Our target is a TnsA endonuclease N-terminal domain-containing protein from Nautiliales. Its site is formed mostly by helices and loops, with aromatic and aliphatic patches set among charged side chains.

Here is the target sequence: MPVRKIPIQTRSKSGYFYSYKNGRSTAYESLLEKKCFLMLEFEEEIASYEEQPLKIKNYIPDILAKTKDGQYILIEVKYSQETENPDKKLSKKFDVLEKYCNNIGWKFRLFTEKDVKEPYFSNLSFIYRYITLKPDEKILSYVDRIGETNIAKLLEYGFNASDIYALIAQGRMQTNLYKKLSPESRIRIGNA

We begin with this 64-residue minibinder: MRKLTIKEMAYRAFEAYYSTSTELYAKDKNGPAGFTPEEEALRDAYEDAVNFLYRAYKKEKEAQ

This is the structural model for those sequences.
Amino acid sequence: MPVRKIPIQTRSKSGYFYSYKNGRSTAYESLLEKKCFLMLEFEEEIASYEEQPLKIKNYIPDILAKTKDGQYILIEVKYSQETENPDKKLSKKFDVLEKYCNNIGWKFRLFTEKDVKEPYFSNLSFIYRYITLKPDEKILSYVDRIGETNIAKLLEYGFNASDIYALIAQGRMQTNLYKKLSPESRIRIGNA
Amino acid sequence: MRKLTIKEMAYRAFEAYYSTSTELYAKDKNGPAGFTPEEEALRDAYEDAVNFLYRAYKKEKEAQ
Repeated sequence: MPVRKIPIQTRSKSGYFYSYKNGRSTAYESLLEKKCFLMLEFEEEIASYEEQPLKIKNYIPDILAKTKDGQYILIEVKYSQETENPDKKLSKKFDVLEKYCNNIGWKFRLFTEKDVKEPYFSNLSFIYRYITLKPDEKILSYVDRIGETNIAKLLEYGFNASDIYALIAQGRMQTNLYKKLSPESRIRIGNA
Repeated sequence: MRKLTIKEMAYRAFEAYYSTSTELYAKDKNGPAGFTPEEEALRDAYEDAVNFLYRAYKKEKEAQ
């Protein structure tokens, strides 16, 4: 994905996030947007998403997501301080975007730092590095034979940590991502 | 500080691997992975330590 899509001259915290669902890099203009993209990669109902998708009057919304069943969700990424006490300009932007969405049957959603739950987010950031790795398929055969195991036992057996995390990120092995990942995290075959 | 067992070293390596990855991901930096080459090398070194130490732990248990 070309880096040239993001304005390099800005003082904002911008960069590129590789999106597995989109098969391309997506541009972010803040770290909170980067976090939103990562959360979207693991929301099962979301099929794809696009940054800065269209202009609505004078506004370019942050994200348009498409669900697997064909629904559209317009997402604005802001810190909660801004959304709980919006100035007049921001309040008008939200009103315009929400009315636009209501009129055409789209959903409108605000994403804030309060949506970034721990340890869930840290677990995602830990495994996502490996999302495109081609893992050793023998792990799946092994876990299928023995049933539920844990990360430590897989490592003791001789499997590599990167292959284990790739399989978790790809949904091919499952673990409880709402608990901090540890050597004792239980692992089973996934449905992906 | 007392001498660490292989199991304790393996657990600490895993924790360092996890915390390094999550701290660096959260950093306010621009770039493909959000890591510098030095930061990536450190994460890779902790990953290598995890792989090595858990294999060593298994061998220690088998020798008992």

The binder presents two helices joined by a loop. The first lies against target F126, Y165 and L181, while the second runs from target R129 toward L155 and E156. All structures and binding outcomes here are computed predictions, not measurements.

We first try T22D+R55E, which is predicted to weaken binding. Binder D22 hydrogen-bonds to target S122 but sits near the like-charged E118. Meanwhile, E55 loses the arginine's hydrogen bonds to target G158 and N160. Either change could be responsible, and the start remains the running best.

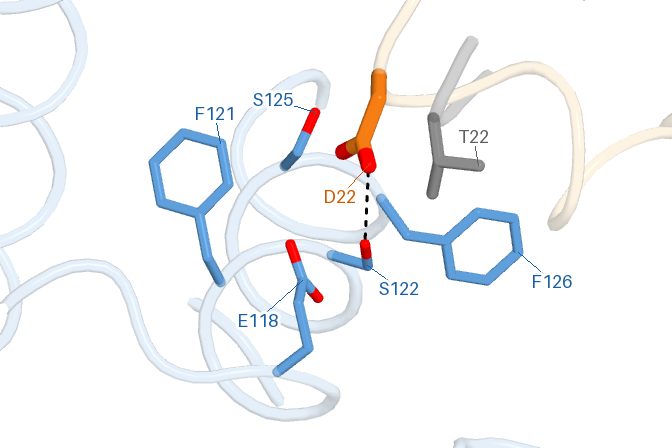
T22D is shown near target E118 and S122, with the old side chain gray, the new one orange and target residues blue. Throughout, dashed lines are the polar contacts of just the one model drawn; the text counts only contacts that most of the models share.

Next, F14V+K58D is expected to hurt badly. Binder F14 had nestled among target Y165, L181, S182 and P183, and K58 lay against target E156. The variant cannot be placed reliably, so we can only infer that valine is too small or that aspartate repels E156.

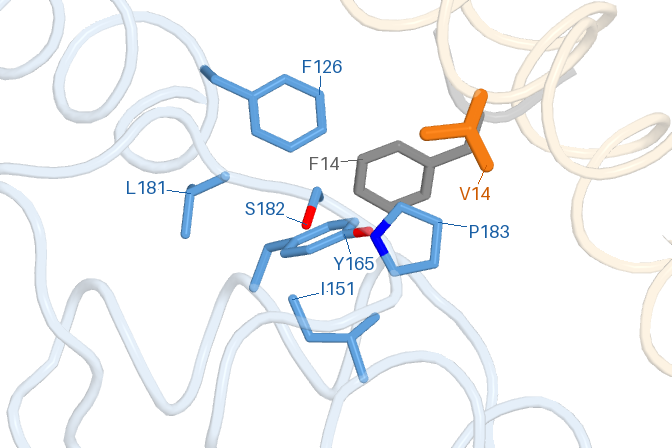
F14V is overlaid on the earlier design's pose, beside target Y165, L181 and P183.

With Y18I+N51L, binding is predicted to weaken sharply. Binder Y18 had hydrogen-bonded to target N123, and N51 to the backbone of target A161. Neither new side chain can make such bonds, a plausible cause, although the modelled complex is too uncertain to interpret.

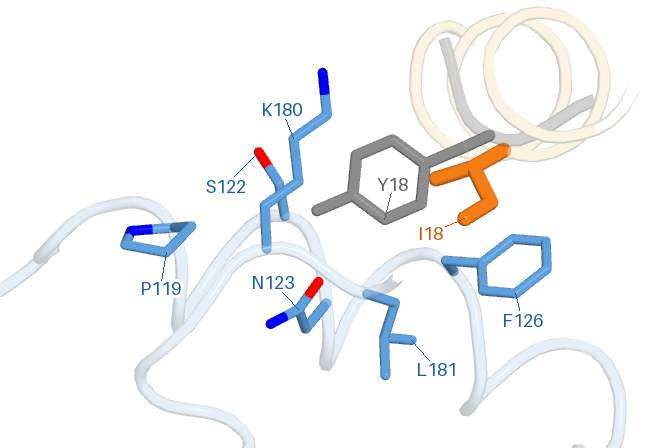
Y18I appears with target N123, F126 and L181.

E15D+K27R is expected to make little difference. The shorter D15 loses a salt bridge to target K180, and position 27 gives up a glancing contact with target L31. Added packing by binder F14 and Y17 may compensate. We keep the starting design.

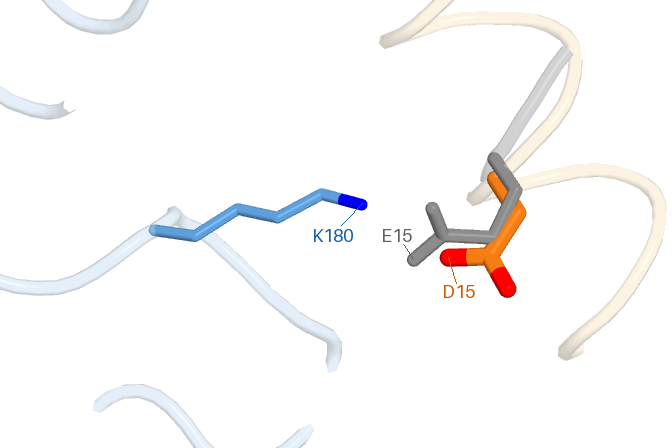
E15D is drawn beside target K180.

The trial of N30T+N51H is predicted to weaken binding greatly, and it yields no dependable arrangement. Binder N30 only grazed the target, so suspicion falls on N51, whose bond to the target A161 backbone may be hard for a bulkier histidine to reproduce.

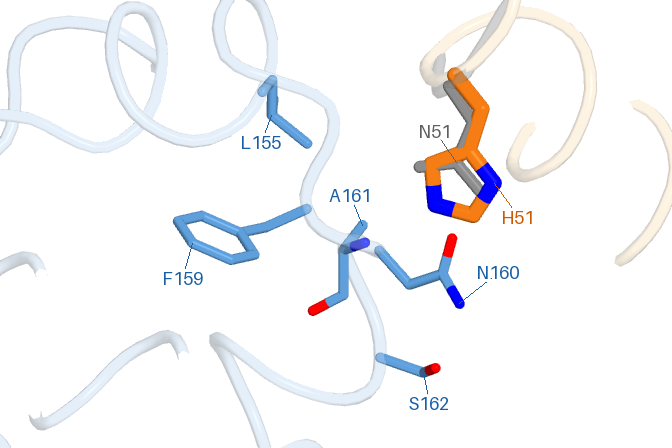
N51H is shown with target N160 and A161.

Now take Y18M+N30L, which is expected to hurt. Methionine still touches target F126 and L181, but the hydrogen bonds to N123 and the packing against S122 and K180 disappear. Binder L30 stays peripheral, which suggests that hydrophobic contact alone cannot replace the tyrosine.

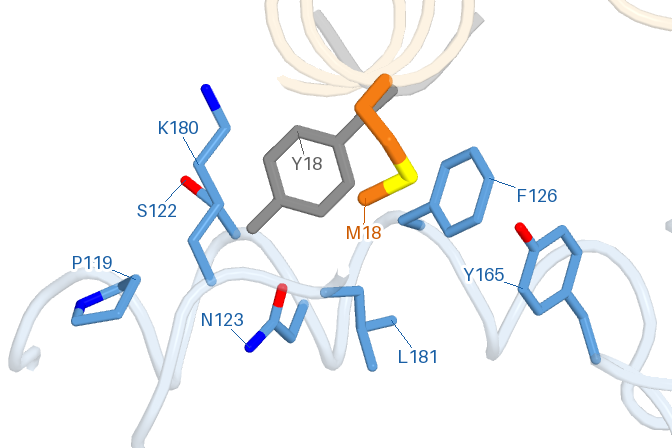
Y18M sits among target S122, N123, F126 and L181.

T22I+K27S leaves predicted binding about the same. Isoleucine keeps contact with target S122 and also reaches F126, while serine makes no lasting contact. The extra packing brings no evident net benefit, and neither mutation is kept.

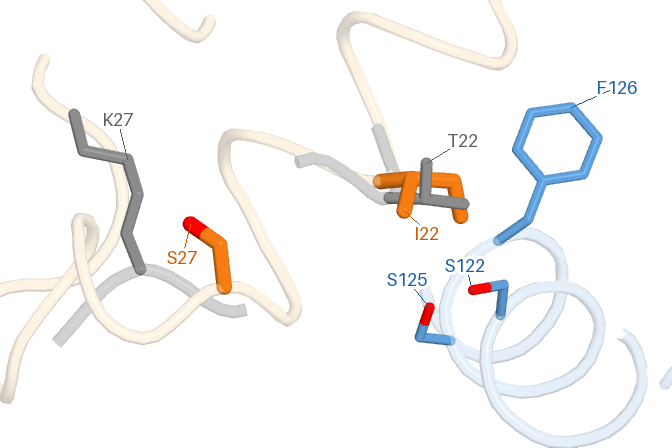
T22I+K27S is shown with target S122, S125 and F126.

Y25L+K61F is predicted to weaken binding. Binder Y25 had spread across target K34, L38, F121 and S125, whereas leucine reaches only S125. Phenylalanine at 61 also forfeits a salt bridge to target E156, so lost packing and lost charge pairing may both matter.

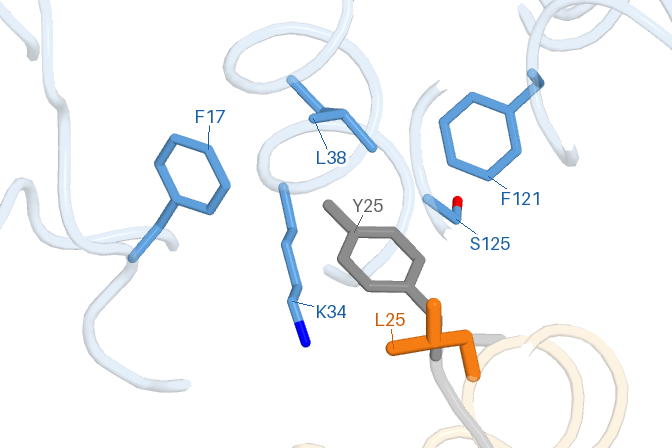
Y25L appears beside target K34, L38, F121 and S125.

We turn to R43L+Y54F, which is expected to help. Leucine gives up a hydrogen bond to the target F126 backbone, but rests against R129 without placing a second positive charge beside it. F54 retains target A152, L155 and P183, and binder Y11 gains a hydrogen bond to target E184. Relief of repulsion is a reasonable explanation, though the mutations are not separated. Both enter the running best.

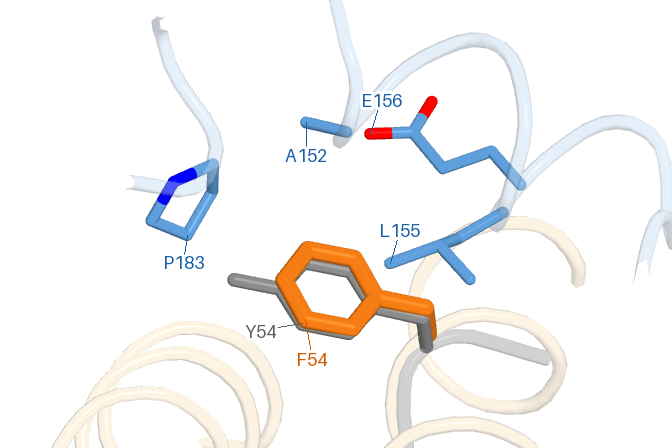
Y54F is drawn with target A152, L155, E156 and P183.

On that background, Y18A+F35V is predicted to weaken binding severely. Of the tyrosine's partners, alanine keeps only target F126, and binder E47 loses its bond to target Y130. Since F35 merely brushed target R129, the missing tyrosine is the likelier cause.

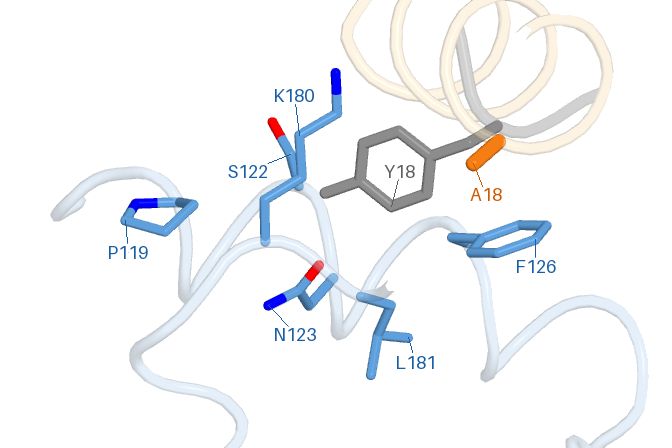
Y18A is shown among target N123, F126 and K180.

S19D+E40W is predicted to strengthen binding. Where serine had no stable partner, D19 forms a salt bridge with target K180. W40 trades a salt bridge to target R129 for packing against it, an arrangement that suits a broad aromatic ring beside arginine. Either may contribute, and we carry both forward.

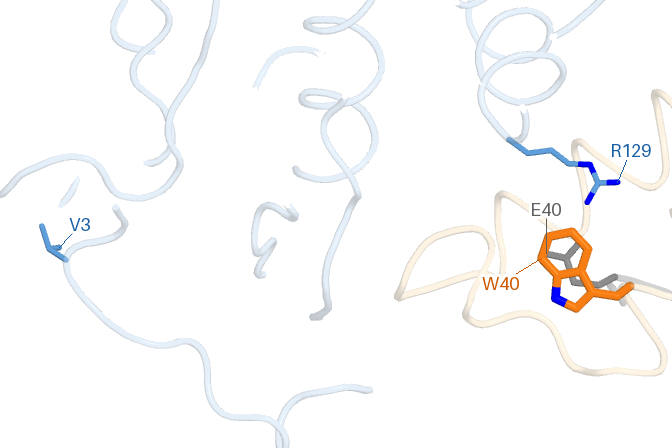
E40W appears with target V3 and R129.

For F35I+L43I, we expect no real change in binding. Both positions loosen their contact with target R129, and binder Y25 slips off target L38. These losses appear tolerable, but the running best keeps F35 and L43.

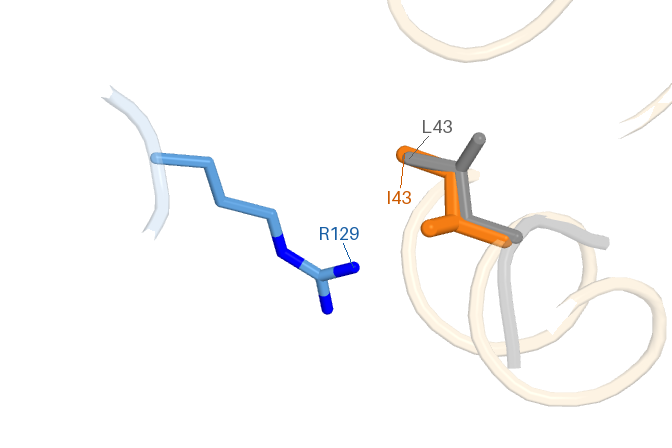
L43I is drawn next to target R129.

Y25Q+F54I is expected to hurt a great deal. Glutamine holds on to target S125 alone, and isoleucine loses target A152 and P183. Nearby, binder V50 and R55 lose contact with target L155 and G158, respectively. Removing an aromatic ring from each helix probably leaves both patches poorly covered.

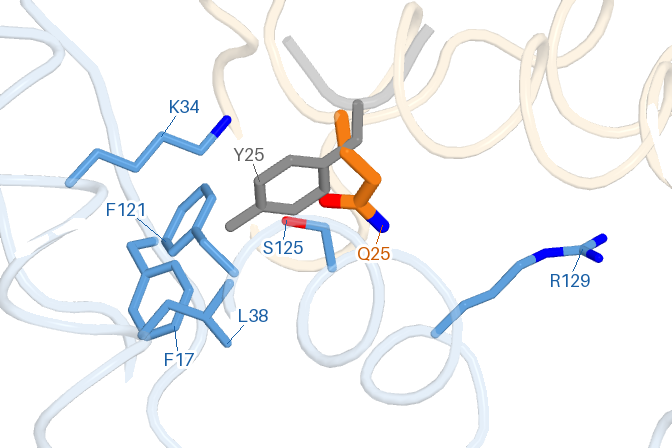
Y25Q is shown with target K34, L38, F121 and S125.

Y18K+K58M is predicted to weaken binding markedly. Lysine lies along target N123, F126 and L181 but makes neither of the tyrosine's bonds to N123. M58 still contacts target E156, though without a complementary charge. The result fits a need for both ring and hydroxyl at binder position 18.

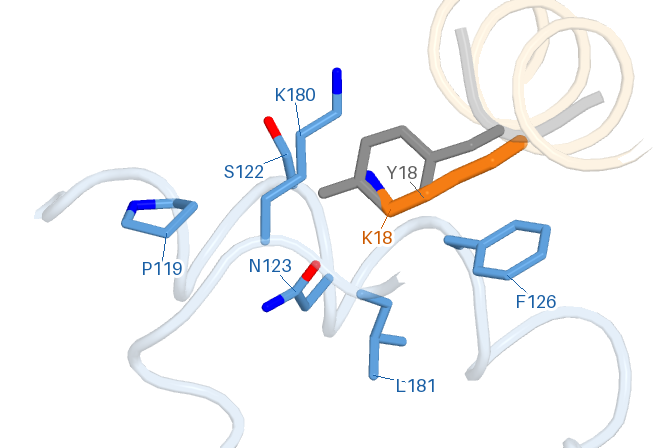
Y18K sits beside target N123, F126 and L181.

Then comes T22V+D28S, which is expected to help. Valine rests on target S122 as threonine did. Binder position 28, only marginally engaged in the running best, now makes a backbone hydrogen bond to target K34, and binder E47 gains a salt bridge to target R129. The loop may settle better, although we cannot credit serine alone. This becomes the running best.

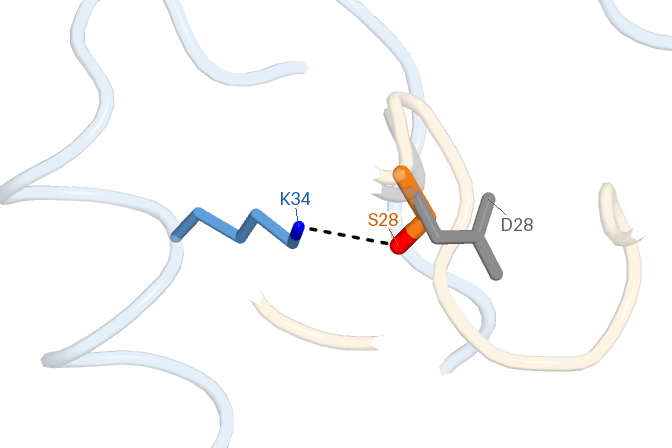
D28S is drawn with target K34.

D19N+F54Y is predicted to leave binding much as it is. N19 loses the salt bridge to target K180, while Y54 regains target E156. Elsewhere, the binder loop gains contacts and Y11 loses target E184. These shifts may cancel, and we keep D19 and F54.

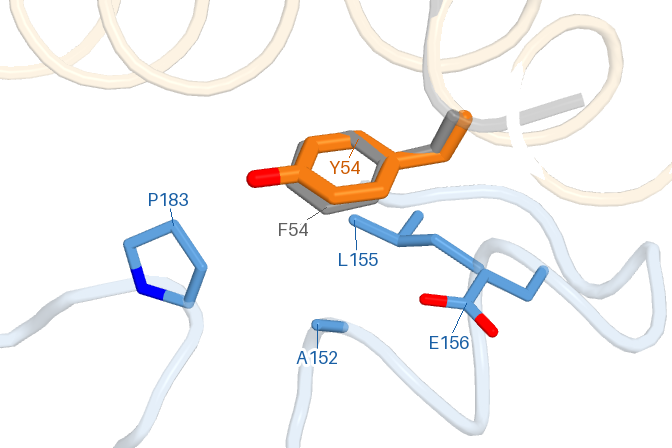
F54Y appears among target A152, L155, E156 and P183.

With K58R+K61R, the expected effect is neutral. R61 preserves the salt bridge to target E156, and R58 adds a hydrogen bond to that residue's backbone. Either kind of positive side chain seems to serve, so the lysines stay.

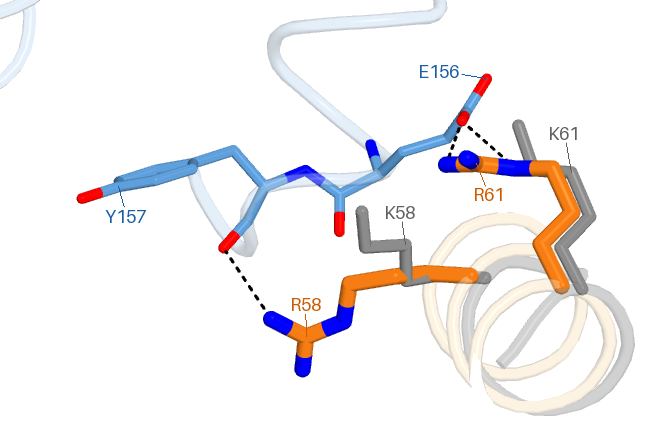
K58R+K61R is shown beside target E156 and Y157.

Y11K+N30M is expected neither to help nor to hurt. K11 forms a salt bridge with target E184 but leaves P183, while M30 lies against the target's Y16 and Y18, pairing backbones with the latter. Binder F14 loses target I151 and E15 loses target K180, perhaps offsetting the gains. Neither mutation is retained.

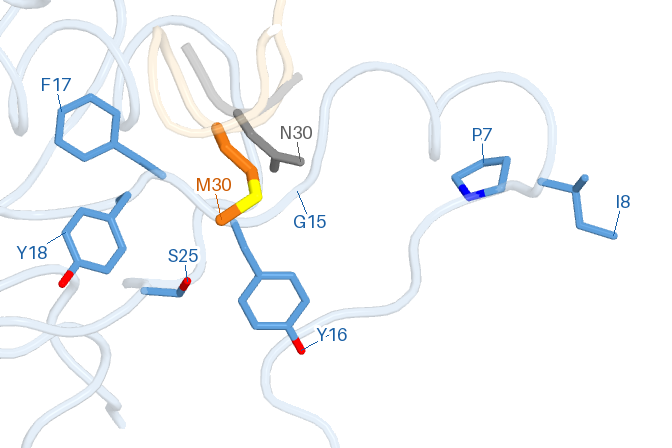
N30M is drawn with the target's Y16, F17 and Y18.

The best design overall therefore carries S19D+T22V+D28S+E40W+R43L+Y54F, and it is predicted to bind far more strongly than the start.

Here is its sequence: MRKLTIKEMAYRAFEAYYDTSVELYAKSKNGPAGFTPEEWALLDAYEDAVNFLFRAYKKEKEAQ

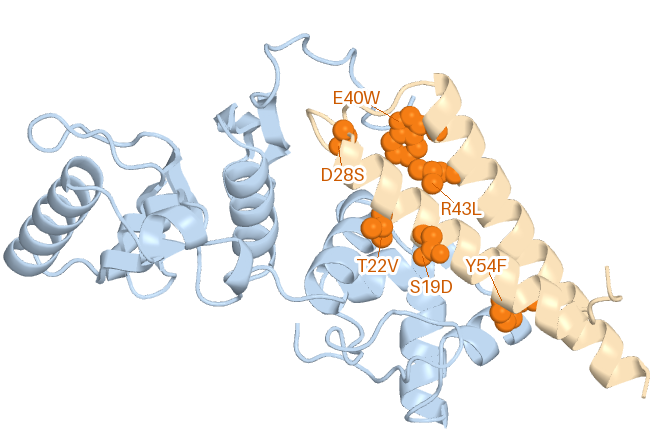
The whole final complex shows the target in pale blue and the binder in pale orange, with side chains that differ from the start as orange spheres.

So what does this target want from a binder? Bearing in mind that the mutations came in pairs, the predictions favor aromatic anchors. On the first helix, these are F14 against target Y165 and L181, Y18 covering target F126 while bonding to N123, and Y25 beside target K34 and L38. On the second, phenylalanine or tyrosine at 54 covers target A152, L155 and P183, supported by the hydrogen bonds of binder N51 and R55.

Around those anchors, the predictions favor acidic side chains near target K180, basic ones at 58 and 61 near target E156, and W40 with an aliphatic residue at 43 beside target R129. An uncharged residue at 22 and serine at 28 also fit well. They argue against shrinking the anchors, stripping the hydrogen-bonding groups from binder positions 18 and 51, and placing like charges next to target E118, R129 or E156.